User: The target is a DUF3221 domain-containing protein from Bacillus, possibly just one domain of it: MLLSGCGYKEGDTFIVKENITGGKSIEAYQEAVEEANKDGTLDVGGDIQSVFKGDKVMFLEENKDKGFVLVQYLDGAYEDEQVWIPEEVFKYAVEK

The starting binder is an antibody Fv: VH: QVQLVQSGAEMKKPGSSVKVSCKASGGNFSLYATDWVRQAPGQGLEWMGGIFPISGNTKYAEKFQGRLTITADRATNTAYMELSSLRFEDTAIYYCARDIYLFVIIDVFDYWGQGTLVTVSS VL: DIVMTQSPLSLPVTPGEPASISCRSNQSSPKSKGNNDLNWYLQRPGQSPQVLIYFLSRRFPGVPDRFSGSGSGTDFTLKISRVEAEDVGVYYCMQALKRSVTFGPGTKVDIK

Backbone model:
């Protein structure tokens, strides 16, 4: 299957237009955001990683049940690493 | 292009209130936190607080708790701060600034308004 | 409460020479990535502040690579490898920890 429910296909590349964050796992991301909502700011590092404006990323897969996409950095400080990003955040933050 | 345009200068008397607006264009206002930072004449920068418009969540520096109210109007992409019980030492340039990250609050400010001078005098 | 200091508070510079600004905090950054919540802003005369460096060492897009940030624990440094005339202004470090955002007092950089 080359198409996902979000309209992206594996291998599609994007330029990141906005600084966003991703998680090494969906669960780690959800926990970090839940914690941030309690007391203010998101703690970036460890299992939470920046996806910087200007980074080039490749779509790998979608978790439709949780509403996340998995991407791989194609350049930048984290080249070849992978992170999970909320689909709604991803669609606002990237362009082909 | 993201721009933050603030309301004009204000002359106020001690004990009154001031409300400063910050209109955002060229971005997704509701999805970024907007913060307020002031600078008294000849002094450094002082963070006051912020709001995340889509959730309505606010955060205030303890110094301003009780006198500062930050609001957002998502229909007009405008953030507001209102500072009450003004004192002479509240004379400052008031800046709005946008948090750099979409959907989350990191407190790193990438776009700043032009500043609004508020002068408190008798 | 975060307390930030900067040294020096006034820094006369000669164009073409290096410059270094120190920042110290009374609280360490969160430990998940080290000191990645330490930031640097420049306010040029008559202008709003602008971010130069965030997450300790990441340059904001468009900031020249002559600017670099470093440090660990409670001690941080901004370096300008070769000062240019346009670098005049006040440099503020800033630390954001949960429920607290604090700027340093500023370092005024002027041409000699």
């Amino acid at each position: 299957m080359l198409l996902s429910g979000c309209g992206y296909k594996e291998g599609d590349t994007f330029i990141v237009k906005e600084n966003i964050t991703g998680g090494k796992s969906i669960e780690a991301y959800q926990e970090a955001v839940e914690e941030a909502n309690k007391d203010g700011t998101l703690d970036v590092g460890g299992d939470i990683q920046s996806v910087f404006k200007g980074d080039k990323v490749m779509f790998l897969e979608e978790n439709k049940d949780k509403g996340f996409v998995l991407v791989q950095y194609l350049d930048g400080a984290y080249e070849d690493e992978q992170v999970w990003i909320p689909e709604e955040v991803f669609k606002y933050a990237v362009e082909k | 292009q993201v721009q933050l345009v603030q309301s004009g200068a204000e002359m106020k008397k001690p004990g009154s209130s001031v409300k400063v607006s910050c209109k955002a264009s060229g971005g997704n206002f509701s999805l970024y936190a907007t913060d307020w930072v002031r600078q008294a004449p000849g002094q450094g920068l002082e963070w006051m607080g912020g709001i995340f418009p889509i959730s309505g969540n606010t955060k205030y520096a303890e110094k301003f708790q009780g006198r500062l109210t930050i609001t957002a109007d998502r229909a007009t992409n405008t953030a507001y701060m209102e500072l009450s019980s003004l004192r002479f030492e509240d004379t400052a340039i008031y800046y709005c600034a946008r948090d750099i990250y979409l959907f989350v609050i990191i407190d790193v400010f990438d776009y700043w308004g032009q500043g609004t001078l508020v002068t408190v005098s008798s | 409460d975060i307390v930030m200091t900067q040294s020096p508070l006034s820094l006369p510079v000669t164009p073409g020479e290096p410059a270094s600004i120190s920042c110290r905090s009374n609280q360490s950054s969160p430990k998940s990535k080290g000191n990645n919540d330490l930031n640097w802003y420049l306010q040029r005369p008559g202008q709003s502040p602008q971010v130069l460096i965030y997450f300790l060492s990441r340059r904001f897009p468009g900031v020249p690579d002559r600017f670099s940030g470093s440090g660990s624990g409670t001690d941080f440094t901004l370096k300008i490898s070769r000062v240019e005339a346009e670098d005049v202004g006040v440099y503020y470090c800033m630390q954001a920890l949960k429920r607290s955002v604090t700027f340093g007092p500023g370092t005024k950089v002027d041409i000699k």

Where do they meet?

Expert: With each chain numbered sequentially, H: and L: mark the antibody's heavy and light chains, and target residues have no prefix. CDR-H3 lies against Asn19 to Thr21, Ser50, the loop residues Thr41 and Leu42, and the helical Val89 and Tyr92. CDR-H1 reaches Glu18 and Tyr92, while the light chain meets Asp39, Val44, Gly45 and Phe52. All structures and outcomes here are computed predictions, with no binding measurements behind them.

User: Each trial modifies the best design so far, the template. What does H:Y101F do?

Expert: Predicted affinity increases, and the variant becomes the template. In CDR-H3, H:Tyr101 rests against Asn19, Ile20, Thr21 and Ser50, hydrogen bonding to Ser50. Phenylalanine gives up that bond but keeps the packing and adds Phe52, suggesting that the ring matters more than the hydroxyl. Elsewhere, H:Ile105 meets Gly40, and hydrogen bonds join H:Asp107 to Thr41 and L:Arg99 to the Lys38 backbone.

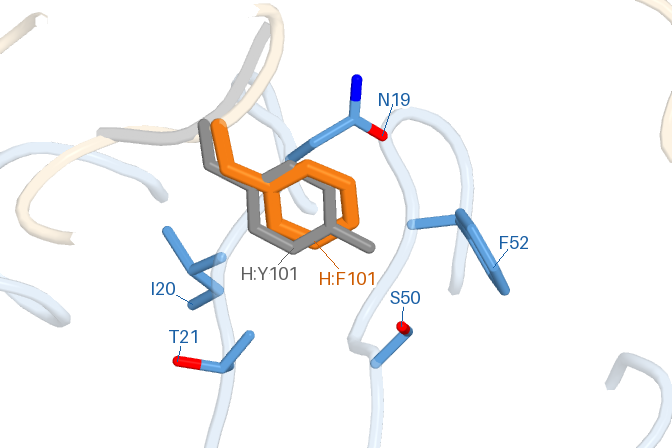
H:Y101F beside Asn19, Ile20, Thr21, Ser50 and Phe52, with the old side chain gray, the new one orange and target residues blue. Throughout, dashed lines are the polar contacts of just the one model drawn; the text goes by what most predictions agree on, which may be fewer bonds.

User: And H:I106L, in the same loop?

Expert: It scores far below the template and is dropped. H:Ile106 sits against Leu42, whereas leucine contacts Val44 instead, and Thr41 loses its contacts with H:Ile105 and L:Lys98. The isomers are similarly hydrophobic, so shape is the likely issue.

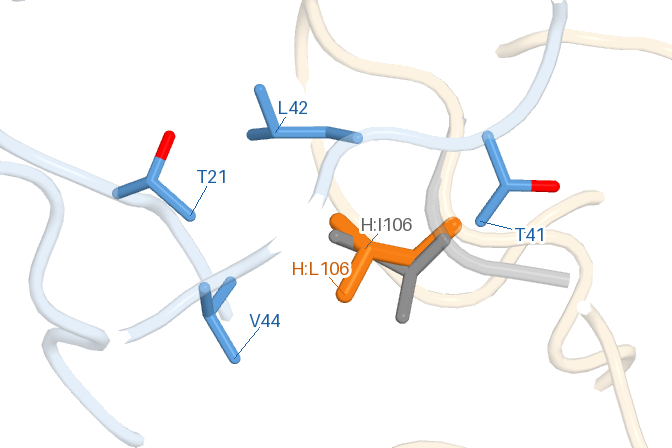
H:I106L with Thr21, Thr41, Leu42 and Val44.

User: What about H:N57T in CDR-H2?

Expert: Predicted affinity is essentially unchanged, so the template stays. H:Asn57 only grazes Asn37, and threonine makes no lasting contact, so there seems to be little to lose.

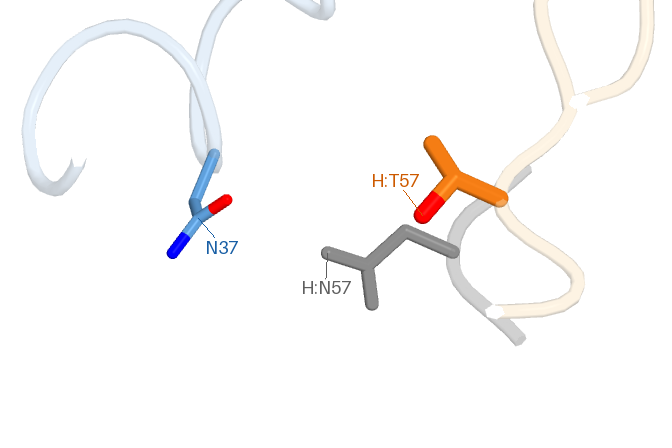
H:N57T near Asn37.

User: How does L:R99K in CDR-L3 fare?

Expert: It scores about level with the template and is not kept. Lysine preserves the positive charge and the contact with Asp39 but lacks arginine's hydrogen bond to the Lys38 backbone. H:Leu102 also parts from Tyr92, with no evident net cost.

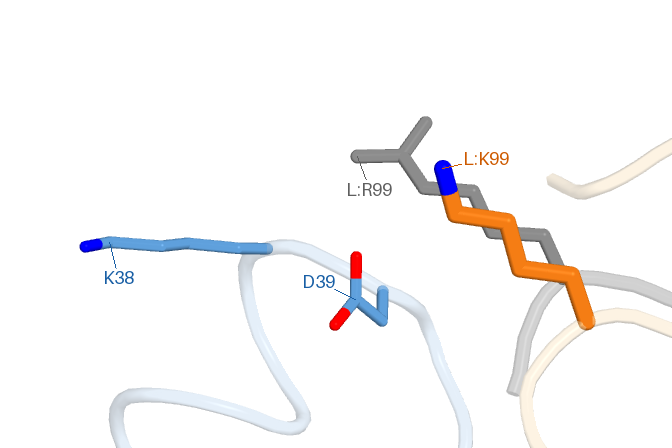
L:R99K beside Lys38 and Asp39.

User: What happens with H:L102Q in CDR-H3?

Expert: It is predicted to destabilize the complex greatly, and leucine stays. H:Leu102 nestles against Glu18, Ile20 and Tyr92 while its backbone hydrogen bonds to that of Asn19. Glutamine loses that bond and merely brushes Asn19, Ile20 and Val89. Tyr92 also loses H:Asn28 and H:Leu31, and Thr41 loses H:Ile105. A polar amide probably suits this largely nonpolar patch poorly.

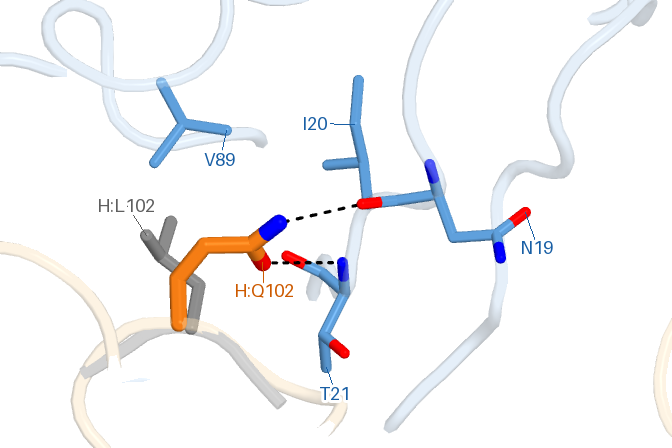
H:L102Q with Asn19, Ile20, Thr21 and Val89, the old binder superimposed on the new pose.

User: And H:G27S in CDR-H1?

Expert: The substitution is computed to be neutral and is left out. Neither residue holds a contact with the target, although neighboring H:Asn28 comes away from Tyr92.

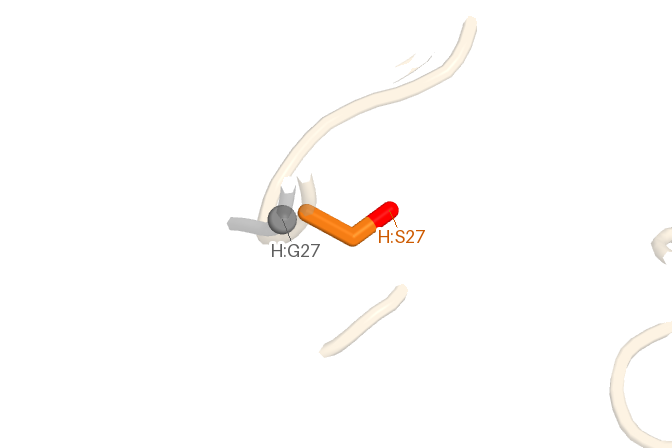
H:G27S, with no target residue close enough to draw.

User: What does H:L31I do in that loop?

Expert: Predicted affinity decreases sharply, so the template stands. Both side chains lie against Tyr92, while elsewhere H:Ile100 gains contact with Asn19 and L:Phe55 loses Val44. These changes do not readily explain so large a drop. Isoleucine's branch next to the backbone may strain the loop.

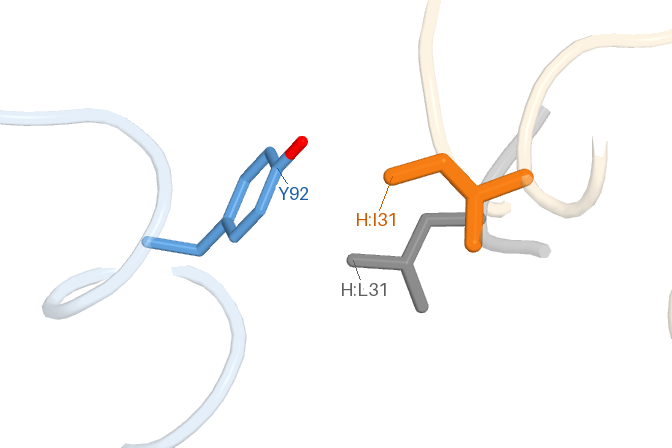
H:L31I beside Tyr92.

User: Back in CDR-H3, what about H:F101H?

Expert: It is computed to be strongly unfavorable, and phenylalanine is retained. Histidine still lies against Asn19 and Ile20 and forms hydrogen bonds to Ser50 and the Ile20 backbone, but it gives up the packing against Thr21, Ser50 and Phe52. Hydrogen bonds from H:Asp107 and L:Lys98 to Thr41, and from L:Arg99 to Lys38, also disappear. The new polar bonds apparently cannot replace a larger, more hydrophobic ring.

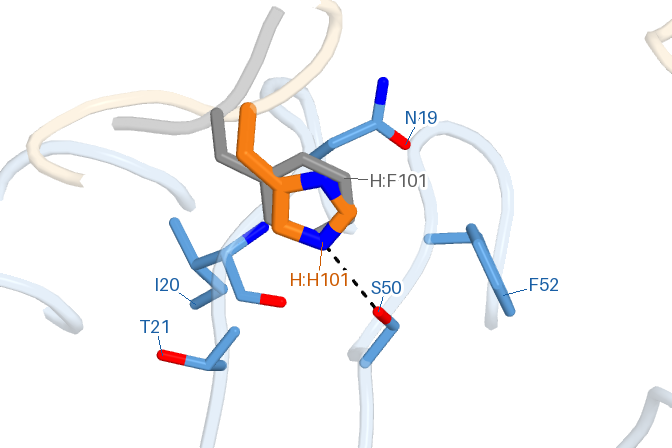
H:F101H among Asn19, Ile20, Thr21, Ser50 and Phe52.

User: How does H:L31K compare?

Expert: Predicted affinity holds about steady, and the template is unchanged. Lysine contacts Tyr92 as leucine does, plausibly through the hydrocarbon part of its side chain. H:Asn28 and H:Leu102 lose touch with that tyrosine.

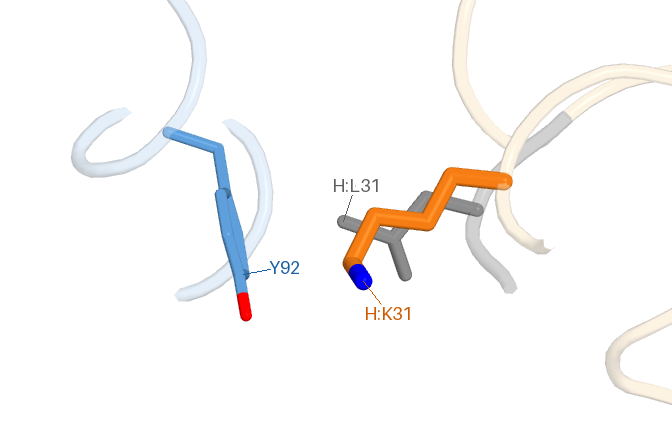
H:L31K beside Tyr92.

User: And L:F60Q in CDR-L2?

Expert: This substitution is expected to enhance affinity and joins H:Y101F in the template. Neither residue has a persistent target contact, and L:Arg99 loses its hydrogen bond to the Lys38 backbone, so the contacts do not explain the gain.

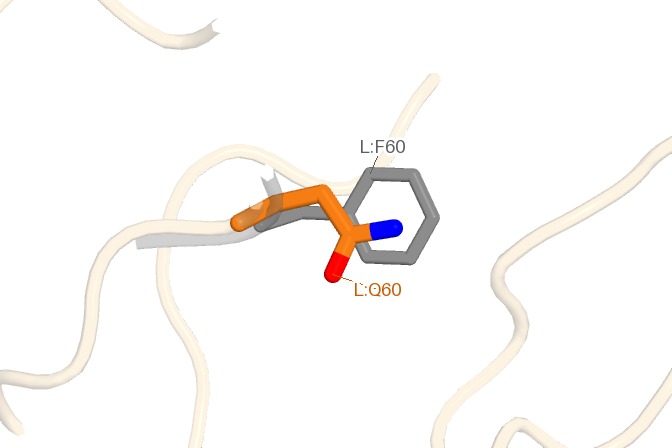
L:F60Q, with no target residue within drawing range.

User: What does H:N57T do on this template?

Expert: It again scores about the same and is set aside. As before, asparagine's glancing contact with Asn37 disappears, and threonine supplies nothing steady in its place.

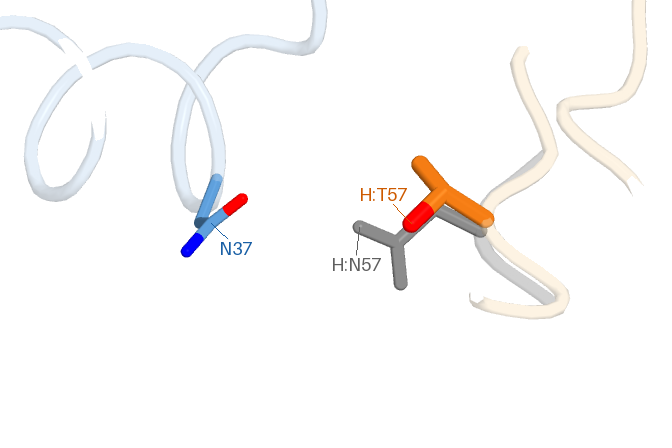
H:N57T and the target's Asn37.

User: What about H:F103G in CDR-H3?

Expert: It is predicted to stabilize the complex and is carried forward. H:Phe103 leans on Val89, which glycine hardly reaches, but H:Leu102 now packs there. H:Lys59 and L:Arg99 gain hydrogen bonds to the backbones of Gly40 and Lys38, respectively, while L:Lys98 leaves Asp39. Less bulk or more backbone freedom may let the loop settle better.

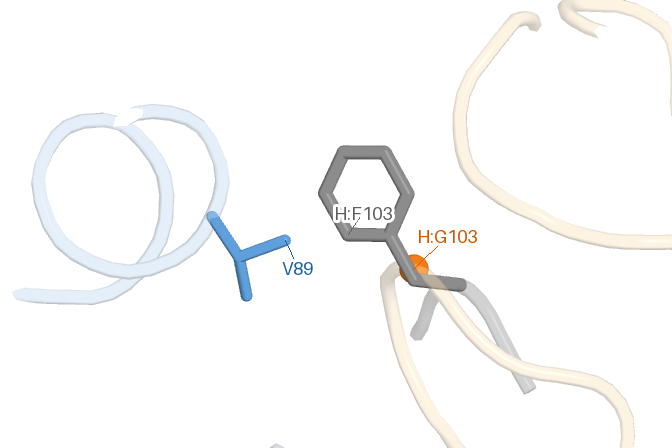
H:F103G near Val89.

User: And H:Y32H in CDR-H1?

Expert: It scores above the template and replaces it. Histidine hydrogen bonds to Glu18 as tyrosine does, and H:Arg98 now forms a salt bridge with that glutamate, perhaps because the smaller ring leaves room. L:Lys31 gains a hydrogen bond to Thr41 and contact with Asp43. In exchange, H:Ile100 loses a backbone hydrogen bond to Asn19, H:Phe101 leaves Phe52, and H:Ile105 leaves Thr41.

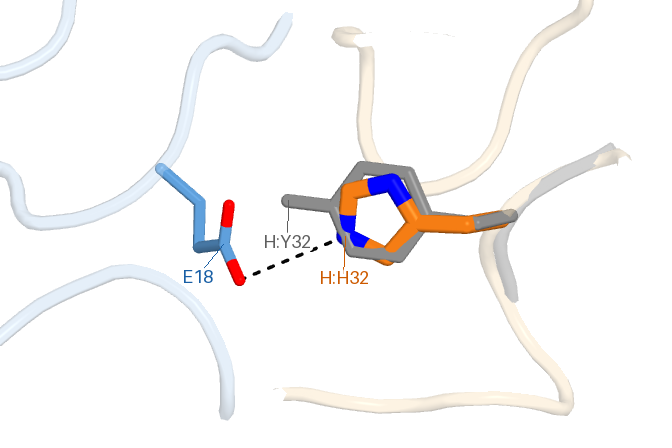
H:Y32H beside Glu18.

User: What is the effect of H:L31W?

Expert: It is computed to make little difference, so leucine remains. Tryptophan reaches beyond Tyr92 to Glu88 and Val89, and H:Ile105 regains Thr41, while L:Lys31 loses its hydrogen bond there. This position seems to have room for bulk without rewarding it.

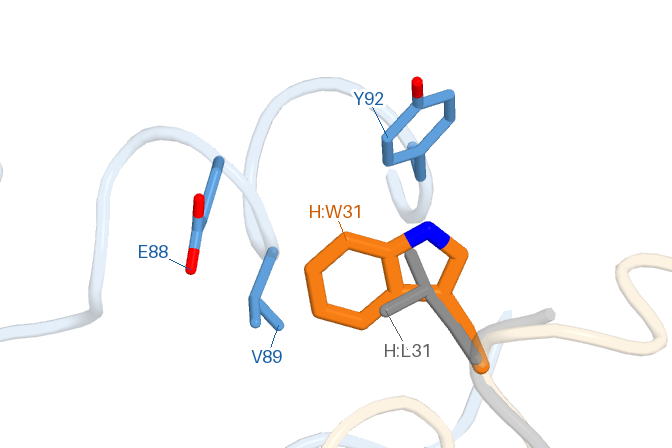
H:L31W with Glu88, Val89 and Tyr92.

User: How about H:I106S?

Expert: It is expected to reduce affinity and is not adopted. Small, polar serine loses isoleucine's contact with Leu42 and finds no steady replacement. The hydrogen bonds from H:His32 to Glu18 and H:Lys59 to Gly40 also go, as does H:Asp107's contact with Thr41. Leucine and serine both give up Leu42, which suggests that this packing matters.

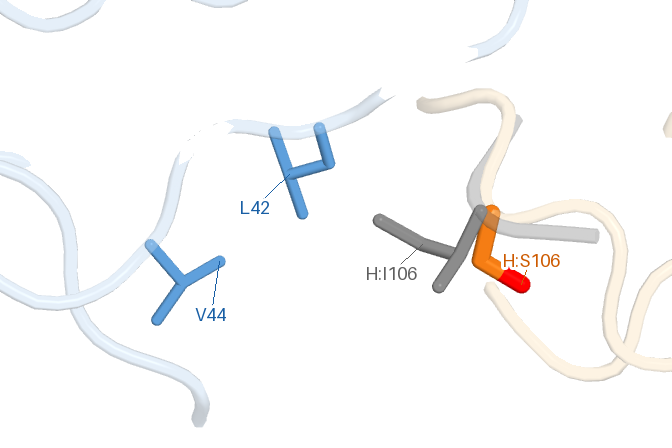
H:I106S near Leu42 and Val44.

User: What does H:F101L do?

Expert: It scores far below the template, which keeps phenylalanine. H:Phe101 covers Asn19, Ile20, Thr21 and Ser50, but the leucine variant cannot be placed reliably on the target, so its contacts are unknown. A branched aliphatic chain may be a poor substitute for a flat ring here.

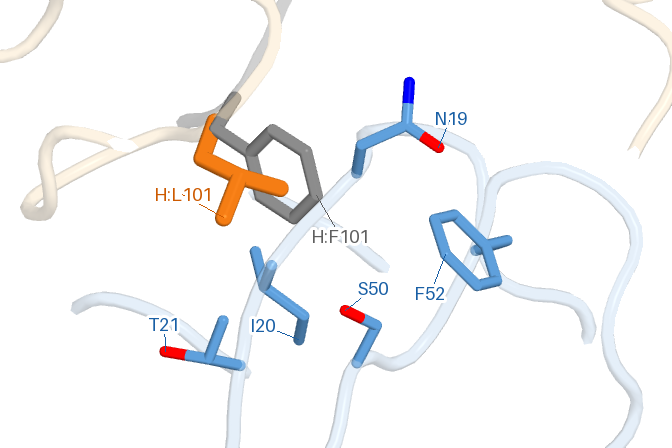
H:F101L with Asn19, Ile20, Thr21, Ser50 and Phe52.

User: And H:I105T, also in CDR-H3?

Expert: Predicted affinity barely moves, and the template stays. Both residues hydrogen bond to Leu42 backbone to backbone, which probably explains the tolerance. H:Lys59 gains packing against Gly40, while L:Lys31 loses Thr41 and Asp43.

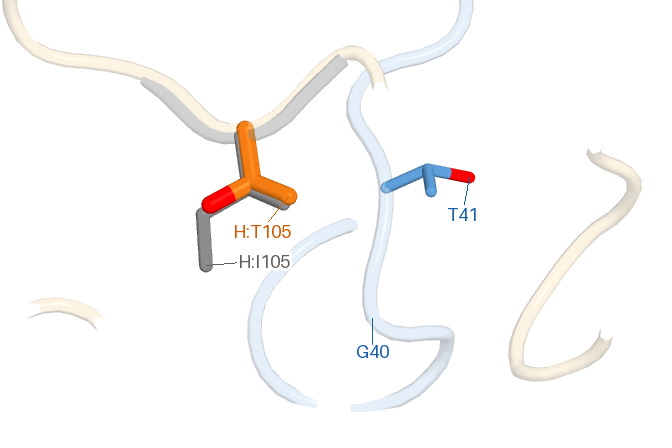
H:I105T near Gly40 and Thr41.

User: Which design is best overall?

Expert: The one carrying H:Y32H, H:Y101F, H:F103G and L:F60Q. It scores far above the start, and its interface is predicted with confidence.

Its sequence is: VH: QVQLVQSGAEMKKPGSSVKVSCKASGGNFSLHATDWVRQAPGQGLEWMGGIFPISGNTKYAEKFQGRLTITADRATNTAYMELSSLRFEDTAIYYCARDIFLGVIIDVFDYWGQGTLVTVSS VL: DIVMTQSPLSLPVTPGEPASISCRSNQSSPKSKGNNDLNWYLQRPGQSPQVLIYFLSRRQPGVPDRFSGSGSGTDFTLKISRVEAEDVGVYYCMQALKRSVTFGPGTKVDIK

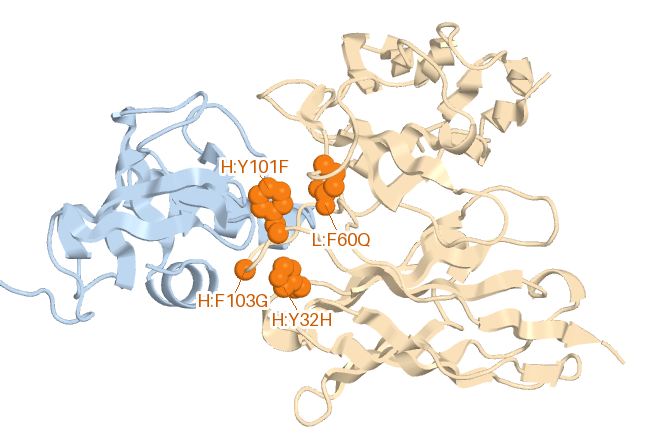
The whole final complex, with the target pale blue, the binder pale orange and the side chains that differ from the start as orange spheres.

User: What does this target want from a binder?

Expert: The predictions favor a CDR-H3 with closely fitted hydrophobic side chains: phenylalanine at H:101 against Asn19 to Thr21 and Ser50, leucine at H:102 among Ile20, Val89 and Tyr92, and isoleucine at H:106 on Leu42. Backbone hydrogen bonds tie H:102 to Asn19 and H:105 to Leu42, and glycine is preferred to phenylalanine at H:103.

Around that core, they favor histidine at H:32, which engages Glu18 alongside H:Arg98, and glutamine at L:60 for no clear structural reason. In the modelled complex, L:Tyr54, L:Phe55 and L:Arg58 cover Phe52 and L:Lys33 pairs with Asp43, though no trial tests them.

The substitutions tried at H:27, H:57, H:105 and L:99 make little difference, and H:31 accepts leucine, lysine or tryptophan. The predictions argue against isoleucine at H:31, histidine or leucine at H:101, glutamine at H:102, and leucine or serine at H:106. Even a swap between leucine and isoleucine can carry a large predicted cost on this surface.